The target is an HTH arsR-type domain-containing protein.

Target sequence: MEFVEVFKALSDENRVRILNILKEGELCVCEIESILGITQSNASRHLNKLKSLKIIDADKKAQWVYYSIDKSFIAENEMLYSYLSEKLTKEDTYTKDIEKLEKYKCSEFTCEDLRDDKEKILSYLEGNHECKK

Starting minibinder sequence: GPLVLTEEAKASMGLSKMQERATEIALRMFTPNASPDLKRKLEAVLDQFIAEATKAKKDNEDDEEAMADAVDKVFEGFLRSFFGLVEEAAAQ

Folding the sequences together gives this model.
């Protein structure tokens, strides 16, 4: 059992923020960095750590790599996943991250759009524009 | 009942919010149903963690980066001792 390494990984705020937004579905690194406001190299380092511990999976779809929470991790660590999820819903940082994720998903922007015009999308996410559904 | 990390202990230890949360989850997951012997050993590990983190905080009060580094080492030692006991008990 690799609990020491899992609990160490979960003791980093940005790694926990990444896991939290991946609860709602898969994302590529560009989406993760844009929603969380961290650098691509920082996001990639955290994603690599989570992947090496088999907490998340990477799946290549066309030209993009998408990350998702590993189903076996959830099944084998239900209590940890549940307790972590419970704590995260009560904290402003993670609530704000989910708000940005929802705004991003509602916008219908994609990884390709982020590559083509990242500044426009970042301005949208930080602005007061309402999501149109 | 589970072993708990009291508010007094947290105030003295210098843990990050993430380290506090990880500690609380570990205690909640592995101490309520532990055998009396395992629970006693885990409590001793927790007491040592509190003492070491308190000392690390006091020794480094004037240097936030040094304090965070010292507390992080204590936290890793706690995780290794705690899960070492949990894994040993599961192997029995």
């Amino acid at each position: 059992m690799e609990f020491v390494e899992v609990f160490k990984a979960l003791s980093d705020e940005n790694r926990v923020r990444i896991l939290n937004i991946l609860k709602e579905g898969e994302l590529c690194v560009c989406e993760i960095e844009s929603i969380l406001g961290i650098t691509q190299s920082n996001a990639s380092r955290h994603l690599n750590k989570l992947k090496s511990l088999k907490i998340i999976d990477a799946d290549k779809k066309a030209q993009w790599v998408y990350y998702s929470i590993d189903k076996s991790f959830i099944a084998e660590n239900e209590m940890l996943y549940s307790y972590l999820s419970e704590k995260l819903t009560k904290e402003d940082t993670y609530t704000k991250d989910i708000e940005k994720l929802e705004k991003y998903k509602c916008s219908e922007f994609t990884c390709e759009d982020l590559r083509d015009d990242k500044e426009k999308i970042l301005s949208y996410l930080e602005g007061n524009h309402e999501c149109k559904k | 009942g589970p072993l708990v990390l009291t508010e007094e202990a947290k105030a003295s230890m210098g843990l990050s919010k993430m380290q506090e949360r990880a500690t609380e989850i570990a205690l909640r997951m592995f101490t309520p149903n532990a055998s009396p012997d395992l629970k006693r050993k885990l409590e001793a590990v927790l007491d040592q963690f509190i003492a070491e983190a308190t000392k690390a905080k006091k020794d480094n009060e004037d240097d936030e980066e040094a304090m965070a580094d010292a507390v992080d080492k204590v936290f890793e030692g706690f995780l290794r001792s705690f899960f070492g006991l949990v894994e040993e008990a599961a192997a029995q």

Every structure and every verdict on binding here comes from computation, not from experiment.

## Candidate 1: Glu76 to Ser

Replacing the binder's Glu76, in helix 4, with Ser is predicted to be harmful. The glutamate lies against the target's Lys8 and forms a salt bridge with it, whereas serine offers only a hydrogen bond. The binder's Asp72 picks up a bridge to that lysine, but its Arg80 loses one to the target's Glu5, and the exchange apparently falls short. The starting design remains the incumbent, the best design so far.

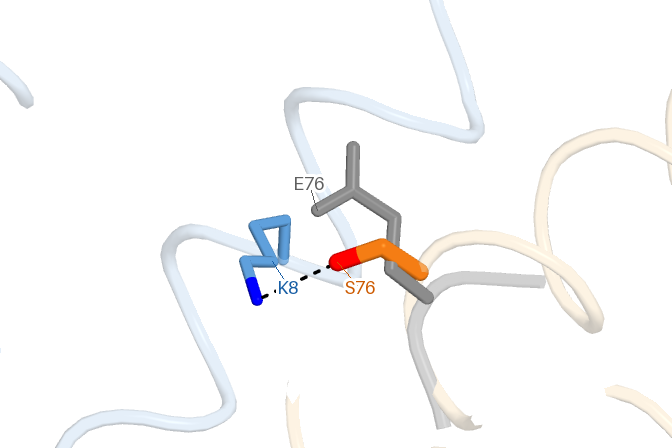
Glu76 to Ser beside the target's Lys8, with the old side chain in gray, the new one in orange and the target in blue. These views use one predicted model apiece and draw its polar contacts as dashes; the discussion ignores those that don't recur across predictions.

## Candidate 2: Arg21 to Met

In the binder's helix 2, Arg21 to Met is predicted to be very helpful. Arginine rests on the target's Lys87 and Tyr94, with a salt bridge to Glu91 and a hydrogen bond to Tyr94. Methionine gives up those polar links and settles against the target's Leu84 and Lys87. This partly hydrophobic spot probably suits a flexible nonpolar chain better than a charge that is costly to take out of water. The candidate becomes the incumbent.

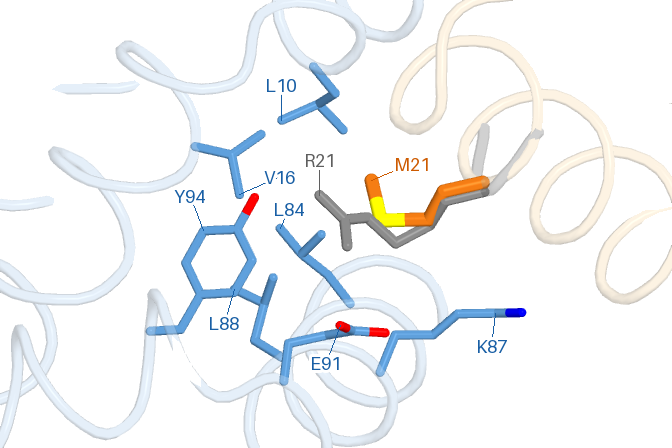
Arg21 to Met among the target's Leu84, Lys87, Leu88, Glu91 and Tyr94.

## Candidate 3: Arg28 to Lys

Changing the binder's Arg28 to Lys, further along helix 2, is predicted to be harmless, with no real gain. Lysine still leans on the target's Tyr83 but loses the salt bridge to Glu86, suggesting that the bridge contributes little. The incumbent keeps its arginine.

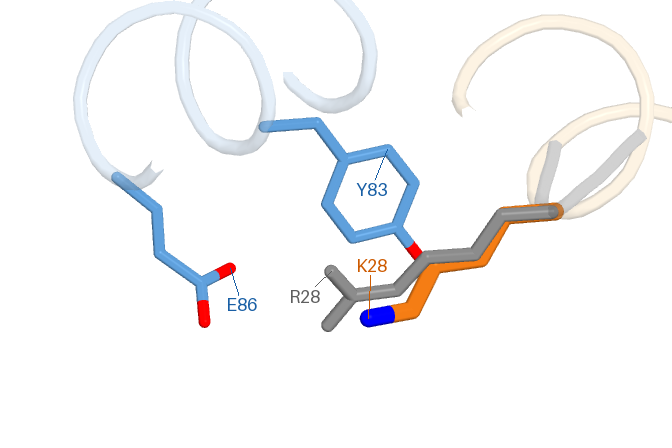
Arg28 to Lys, with the target's Tyr83 and Glu86.

## Candidate 4: Lys17 to Leu

Lys17 to Leu, also in the binder's helix 2, is predicted to be harmful. Lysine pairs with the negative charge of the target's Glu91. Leucine touches the same residue but cannot complement its charge, which likely explains the setback. The replacement is dropped.

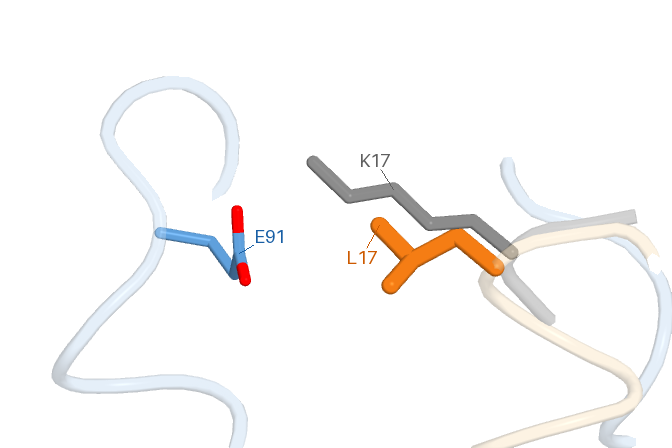
Lys17 to Leu next to the target's Glu91.

## Candidate 5: Phe75 to Thr

Swapping Phe75 for Thr in the binder's helix 4 is predicted to be very harmful. The phenyl ring sits against the target's Ser11, while threonine finds no lasting partner. The binder's Ile25 and Leu79 also lose touch with the target's Leu84 and Val4, respectively, so the ring may help seat both helices. Phe75 stays.

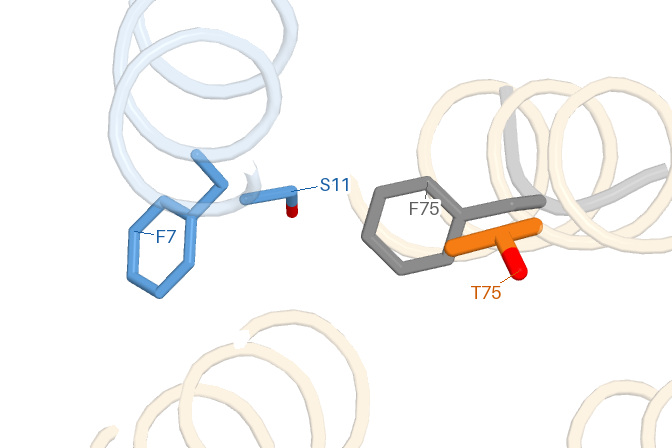
Phe75 to Thr near the target's Phe7 and Ser11.

## Candidate 6: Ala22 to Met

The replacement of Ala22 with Met, in the binder's helix 2, is predicted to be helpful. Alanine only grazes the target's Phe7 and Ser11; methionine reaches both properly and adds Leu10. Nearby, the binder's Ile25 gains contact with the target's Lys87, while the binder's Met21 loses the target's Leu84. The longer side chain seems to fill a largely hydrophobic gap. This candidate, carrying Met21 and Met22, is the new incumbent.

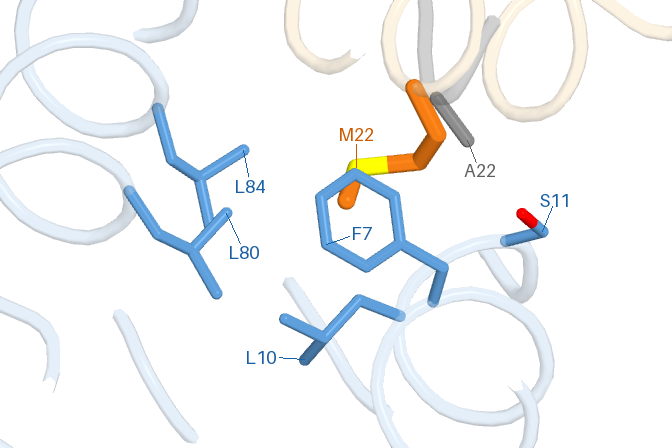
Ala22 to Met among the target's Phe7, Leu10, Ser11, Leu80 and Leu84.

## Candidate 7: Phe30 to Ile

Phe30 to Ile, in the binder's helix 2, is predicted to be harmless. The ring's contact with the target's Phe3 disappears, and isoleucine makes no stable one of its own. Neighbours may compensate: the binder's Met29 now meets the target's Phe3 and Phe7, and its Ile25 meets the target's Leu80. With nothing gained overall, the incumbent stands.

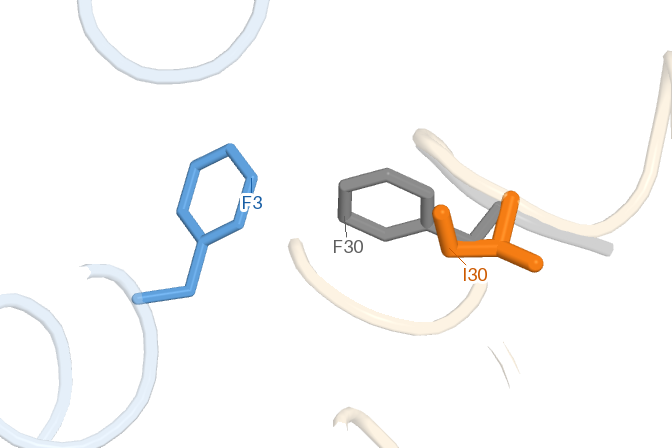
Phe30 to Ile beside the target's Phe3.

## Candidate 8: Arg28 to Lys, with Met22 present

On the updated binder, Arg28 to Lys is again predicted to be harmless. As before, contact with the target's Tyr83 survives and the salt bridge to Glu86 goes. The bridge looks dispensable in both backgrounds, but lysine brings no advantage and is not kept.

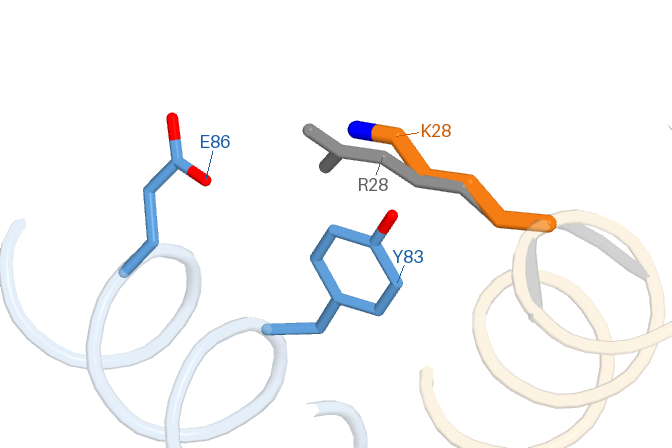
Arg28 to Lys alongside the target's Tyr83 and Glu86.

## Candidate 9: Arg28 to Leu

Removing that binder position's charge altogether, with Arg28 to Leu, is predicted to be harmless too. Leucine cannot bridge to the target's Glu86, yet it lies against Tyr83 as arginine and lysine do. A stretch of hydrocarbon beside the ring may be all this site needs. The incumbent is unchanged.

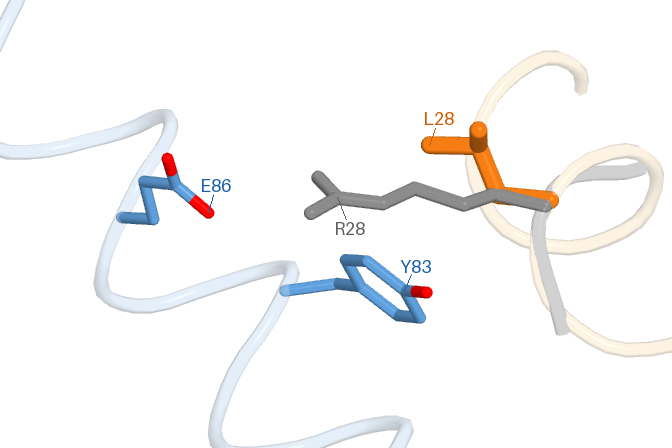
Arg28 to Leu, with the target's Tyr83 and Glu86.

## Candidate 10: Met22 to Tyr

Putting Tyr in place of the binder's Met22 is predicted to be very harmful. Tyrosine retains the contacts with the target's Phe7, Leu10 and Ser11, and even adds Leu84 and a hydrogen bond to the Leu10 backbone. However, the binder's Ile25 loses the target's Leu84 and Lys87, and the binder's Ala26 loses the target's Phe7. The rigid ring probably wedges the surfaces apart where methionine can bend to fit. Met22 is retained.

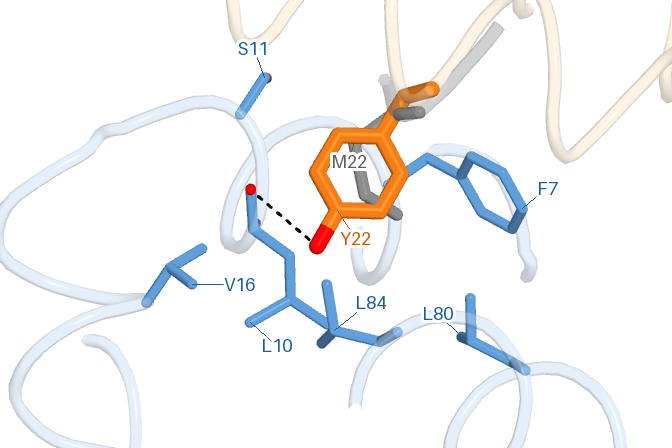
Met22 to Tyr among the target's Phe7, Leu10, Ser11 and Leu84.

## Candidate 11: Phe75 to Asn

Phe75 to Asn in the binder is predicted to be strongly harmful. Like threonine, asparagine fails to maintain the contact with the target's Ser11. Along helix 4, the binder's Glu76 and Leu79 stop packing against the target's Lys8 and Val4, respectively. Small polar side chains appear unable to supply the support that the ring gives, and the candidate is set aside.

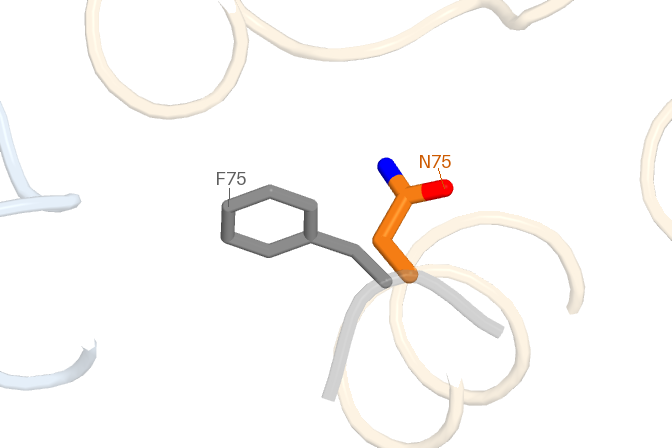
Phe75 to Asn, with the old binder overlaid on the new pose and no target residue near enough to draw.

## Candidate 12: Leu79 to Lys

Replacing Leu79 with Lys in the binder's helix 4 is predicted to be very harmful. Leucine nestles among the target's Val4, Phe7 and Lys8. With lysine, the binder cannot be placed reliably on the target, so the new contacts are unknown. A positive charge on a hydrophobic patch, next to another lysine, is a plausible cause. The incumbent holds.

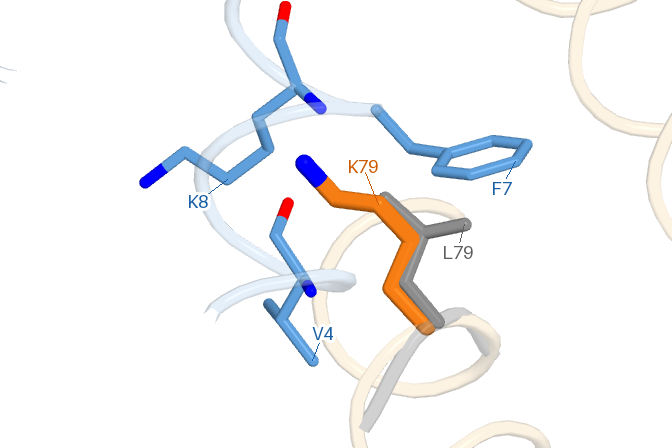
Leu79 to Lys, with the variant overlaid on the earlier design's pose by the target's Val4, Phe7 and Lys8.

## Candidate 13: Phe83 to Tyr

Phe83 to Tyr, which adds a hydroxyl in the binder's helix 4, is predicted to be harmless. Phenylalanine covers the target's Phe3, Val4 and Phe7, while tyrosine keeps only Phe3. Other shifts may offset this: the binder's Leu79 trades the target's Lys8 for Phe3, and the binder's Met21 reaches the target's Leu88. The replacement is not carried forward.

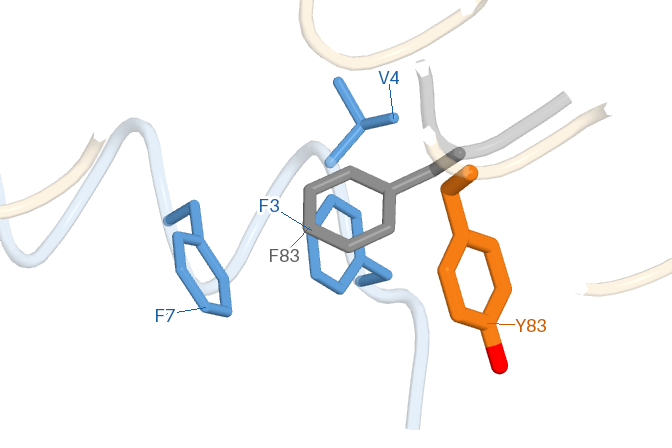
Phe83 to Tyr near the target's Phe3, Val4 and Phe7.

## Candidate 14: Phe75 to Tyr

Changing the binder's Phe75 to Tyr is predicted to be harmless. Tyrosine preserves the packing against the target's Ser11 and adds a hydrogen bond to it, without a clear benefit. Set beside threonine and asparagine, this suggests that the bulk of the aromatic ring is what counts. The incumbent keeps phenylalanine.

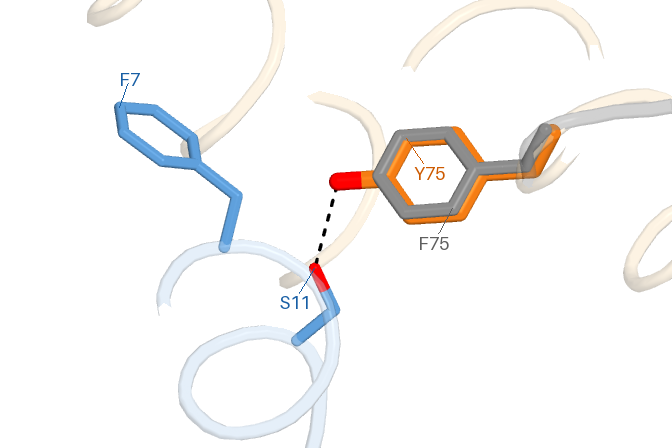
Phe75 to Tyr, with the target's Phe7 and Ser11.

## Candidate 15: Phe30 to Leu

Back in the binder's helix 2, Phe30 to Leu is predicted to be harmless. Leucine, like isoleucine, lets go of the target's Phe3, and the binder's Ile25 again picks up the target's Leu80. Direct contact from this position seems optional. The incumbent stays as it is.

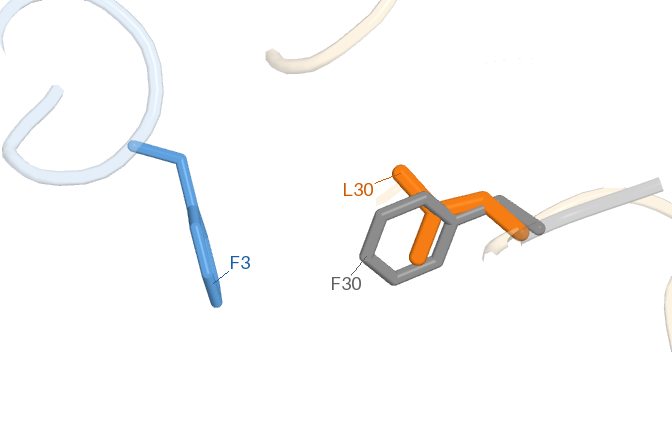
Phe30 to Leu beside the target's Phe3.

## Candidate 16: Lys17 to Arg

Exchanging the binder's Lys17 for Arg is predicted to be harmless. Either side chain forms a salt bridge with the target's Glu91. Since leucine fares worse here, the positive charge probably matters more than the group carrying it. Lys17 remains.

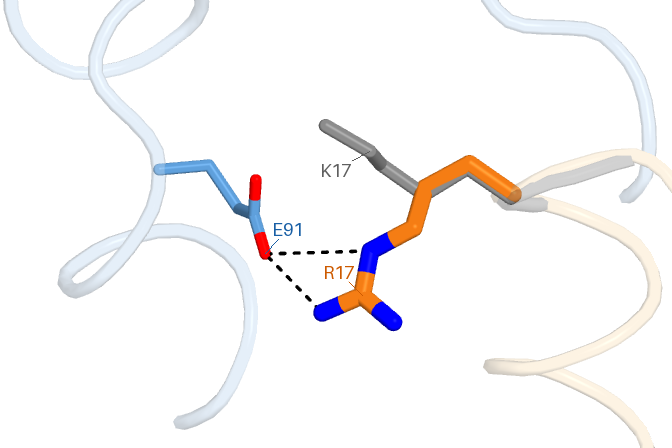
Lys17 to Arg next to the target's Glu91.

## Candidate 17: Leu79 to Val

Shortening the binder's Leu79 to Val is predicted to be very harmful. Valine still touches the target's Val4 but no longer reaches Phe7 or Lys8, and the binder's Arg80 loses its salt bridge to the target's Glu5. Being hydrophobic is apparently not enough without the length to span the patch. The candidate is discarded.

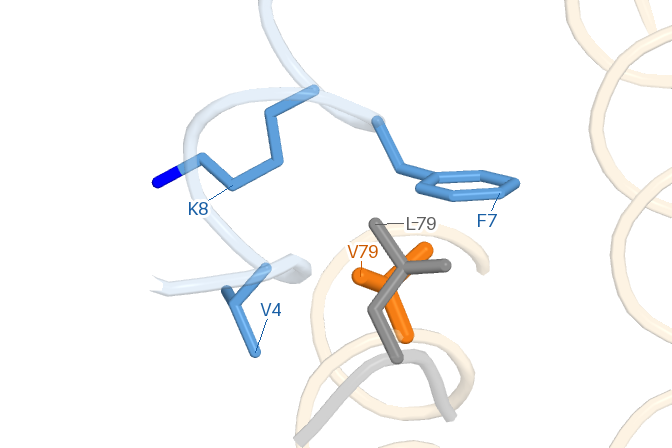
Leu79 to Val by the target's Val4, Phe7 and Lys8.

## Candidate 18: Leu79 to Trp

Enlarging the binder's Leu79 to Trp is predicted to be harmful, though less so than valine or lysine. Tryptophan maintains contact with the target's Val4 and Phe7 but loses Lys8. Covering the hydrophobic residues may limit the damage, while the broad, flat ring presumably fits less neatly than leucine. Leu79 stays.

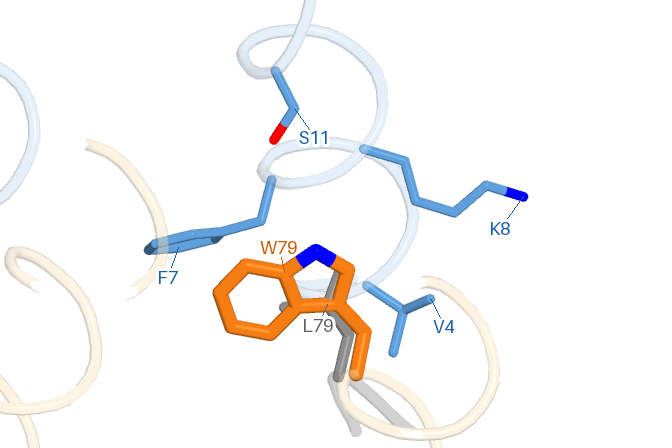
Leu79 to Trp among the target's Val4, Phe7, Lys8 and Ser11.

## Candidate 19: Arg80 to Glu

Arg80 to Glu, a charge reversal in the binder's helix 4, is predicted to be harmless. Arginine rests on the target's Val4 and bridges to Glu5, but also sits near the like charge of Lys8. Glutamate merely brushes that valine. Losing an attraction together with a repulsion may roughly balance out, and the incumbent is unchanged.

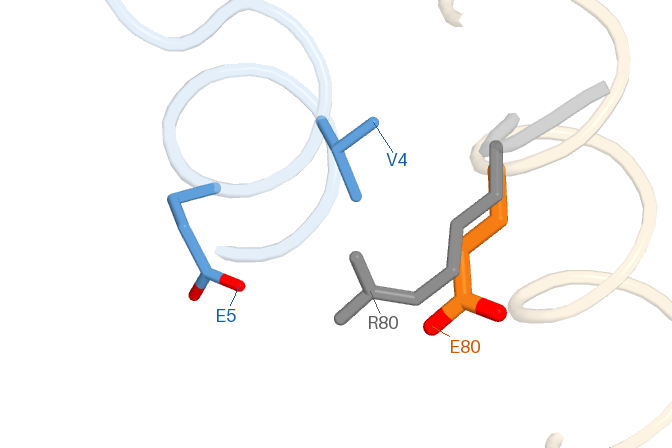
Arg80 to Glu near the target's Val4 and Glu5.

## What the predictions favor

The best design overall is candidate 6, which combines Arg21 to Met with Ala22 to Met and is predicted to be far better than the start, with a confidently modelled interface.

Final sequence: GPLVLTEEAKASMGLSKMQEMMTEIALRMFTPNASPDLKRKLEAVLDQFIAEATKAKKDNEDDEEAMADAVDKVFEGFLRSFFGLVEEAAAQ

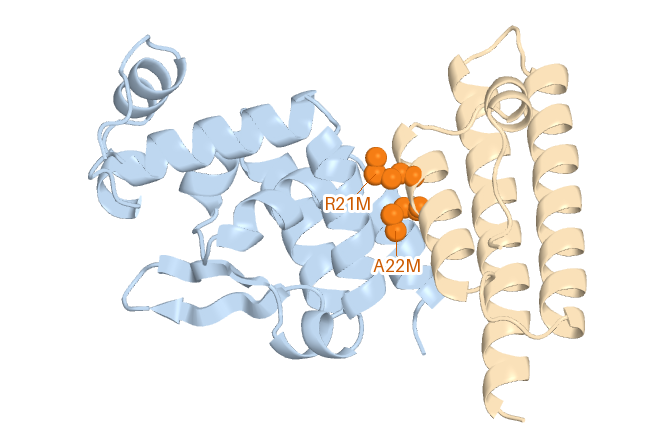
The whole final complex, with the target in pale blue, the binder in pale orange and the binder's Met21 and Met22 as orange spheres.

The predictions favor a binder whose helices 2 and 4 cover a mostly hydrophobic surface, running from the target's Phe3, Val4, Phe7, Leu10 and Ser11 across to its Met79, Leu80, Tyr83 and Leu84. On the binder's helix 2, they favor flexible, nonpolar methionine at positions 21 and 22. Arginine does much worse at 21, while at 22 alanine seems too small and tyrosine too bulky. The binder's Met18, Ile25, Ala26 and Met29 also line the interface, although no candidate tests them.

On helix 4, the predictions call for an aromatic ring at position 75, either Phe or Tyr, and leucine at 79. Small polar residues at 75 and a shorter or charged residue at 79 carry large predicted penalties, and an oversized ring at 79 a more moderate one.

Around this core, they favor a positive charge at binder position 17, facing the target's Glu91, and glutamate over serine at 76, facing the target's Lys8. Binder positions 28, 30, 80 and 83 tolerate the replacements tried, even when a salt bridge is lost. Overall, the predictions favor a close nonpolar fit, without gaps or crowding, over simply adding contacts.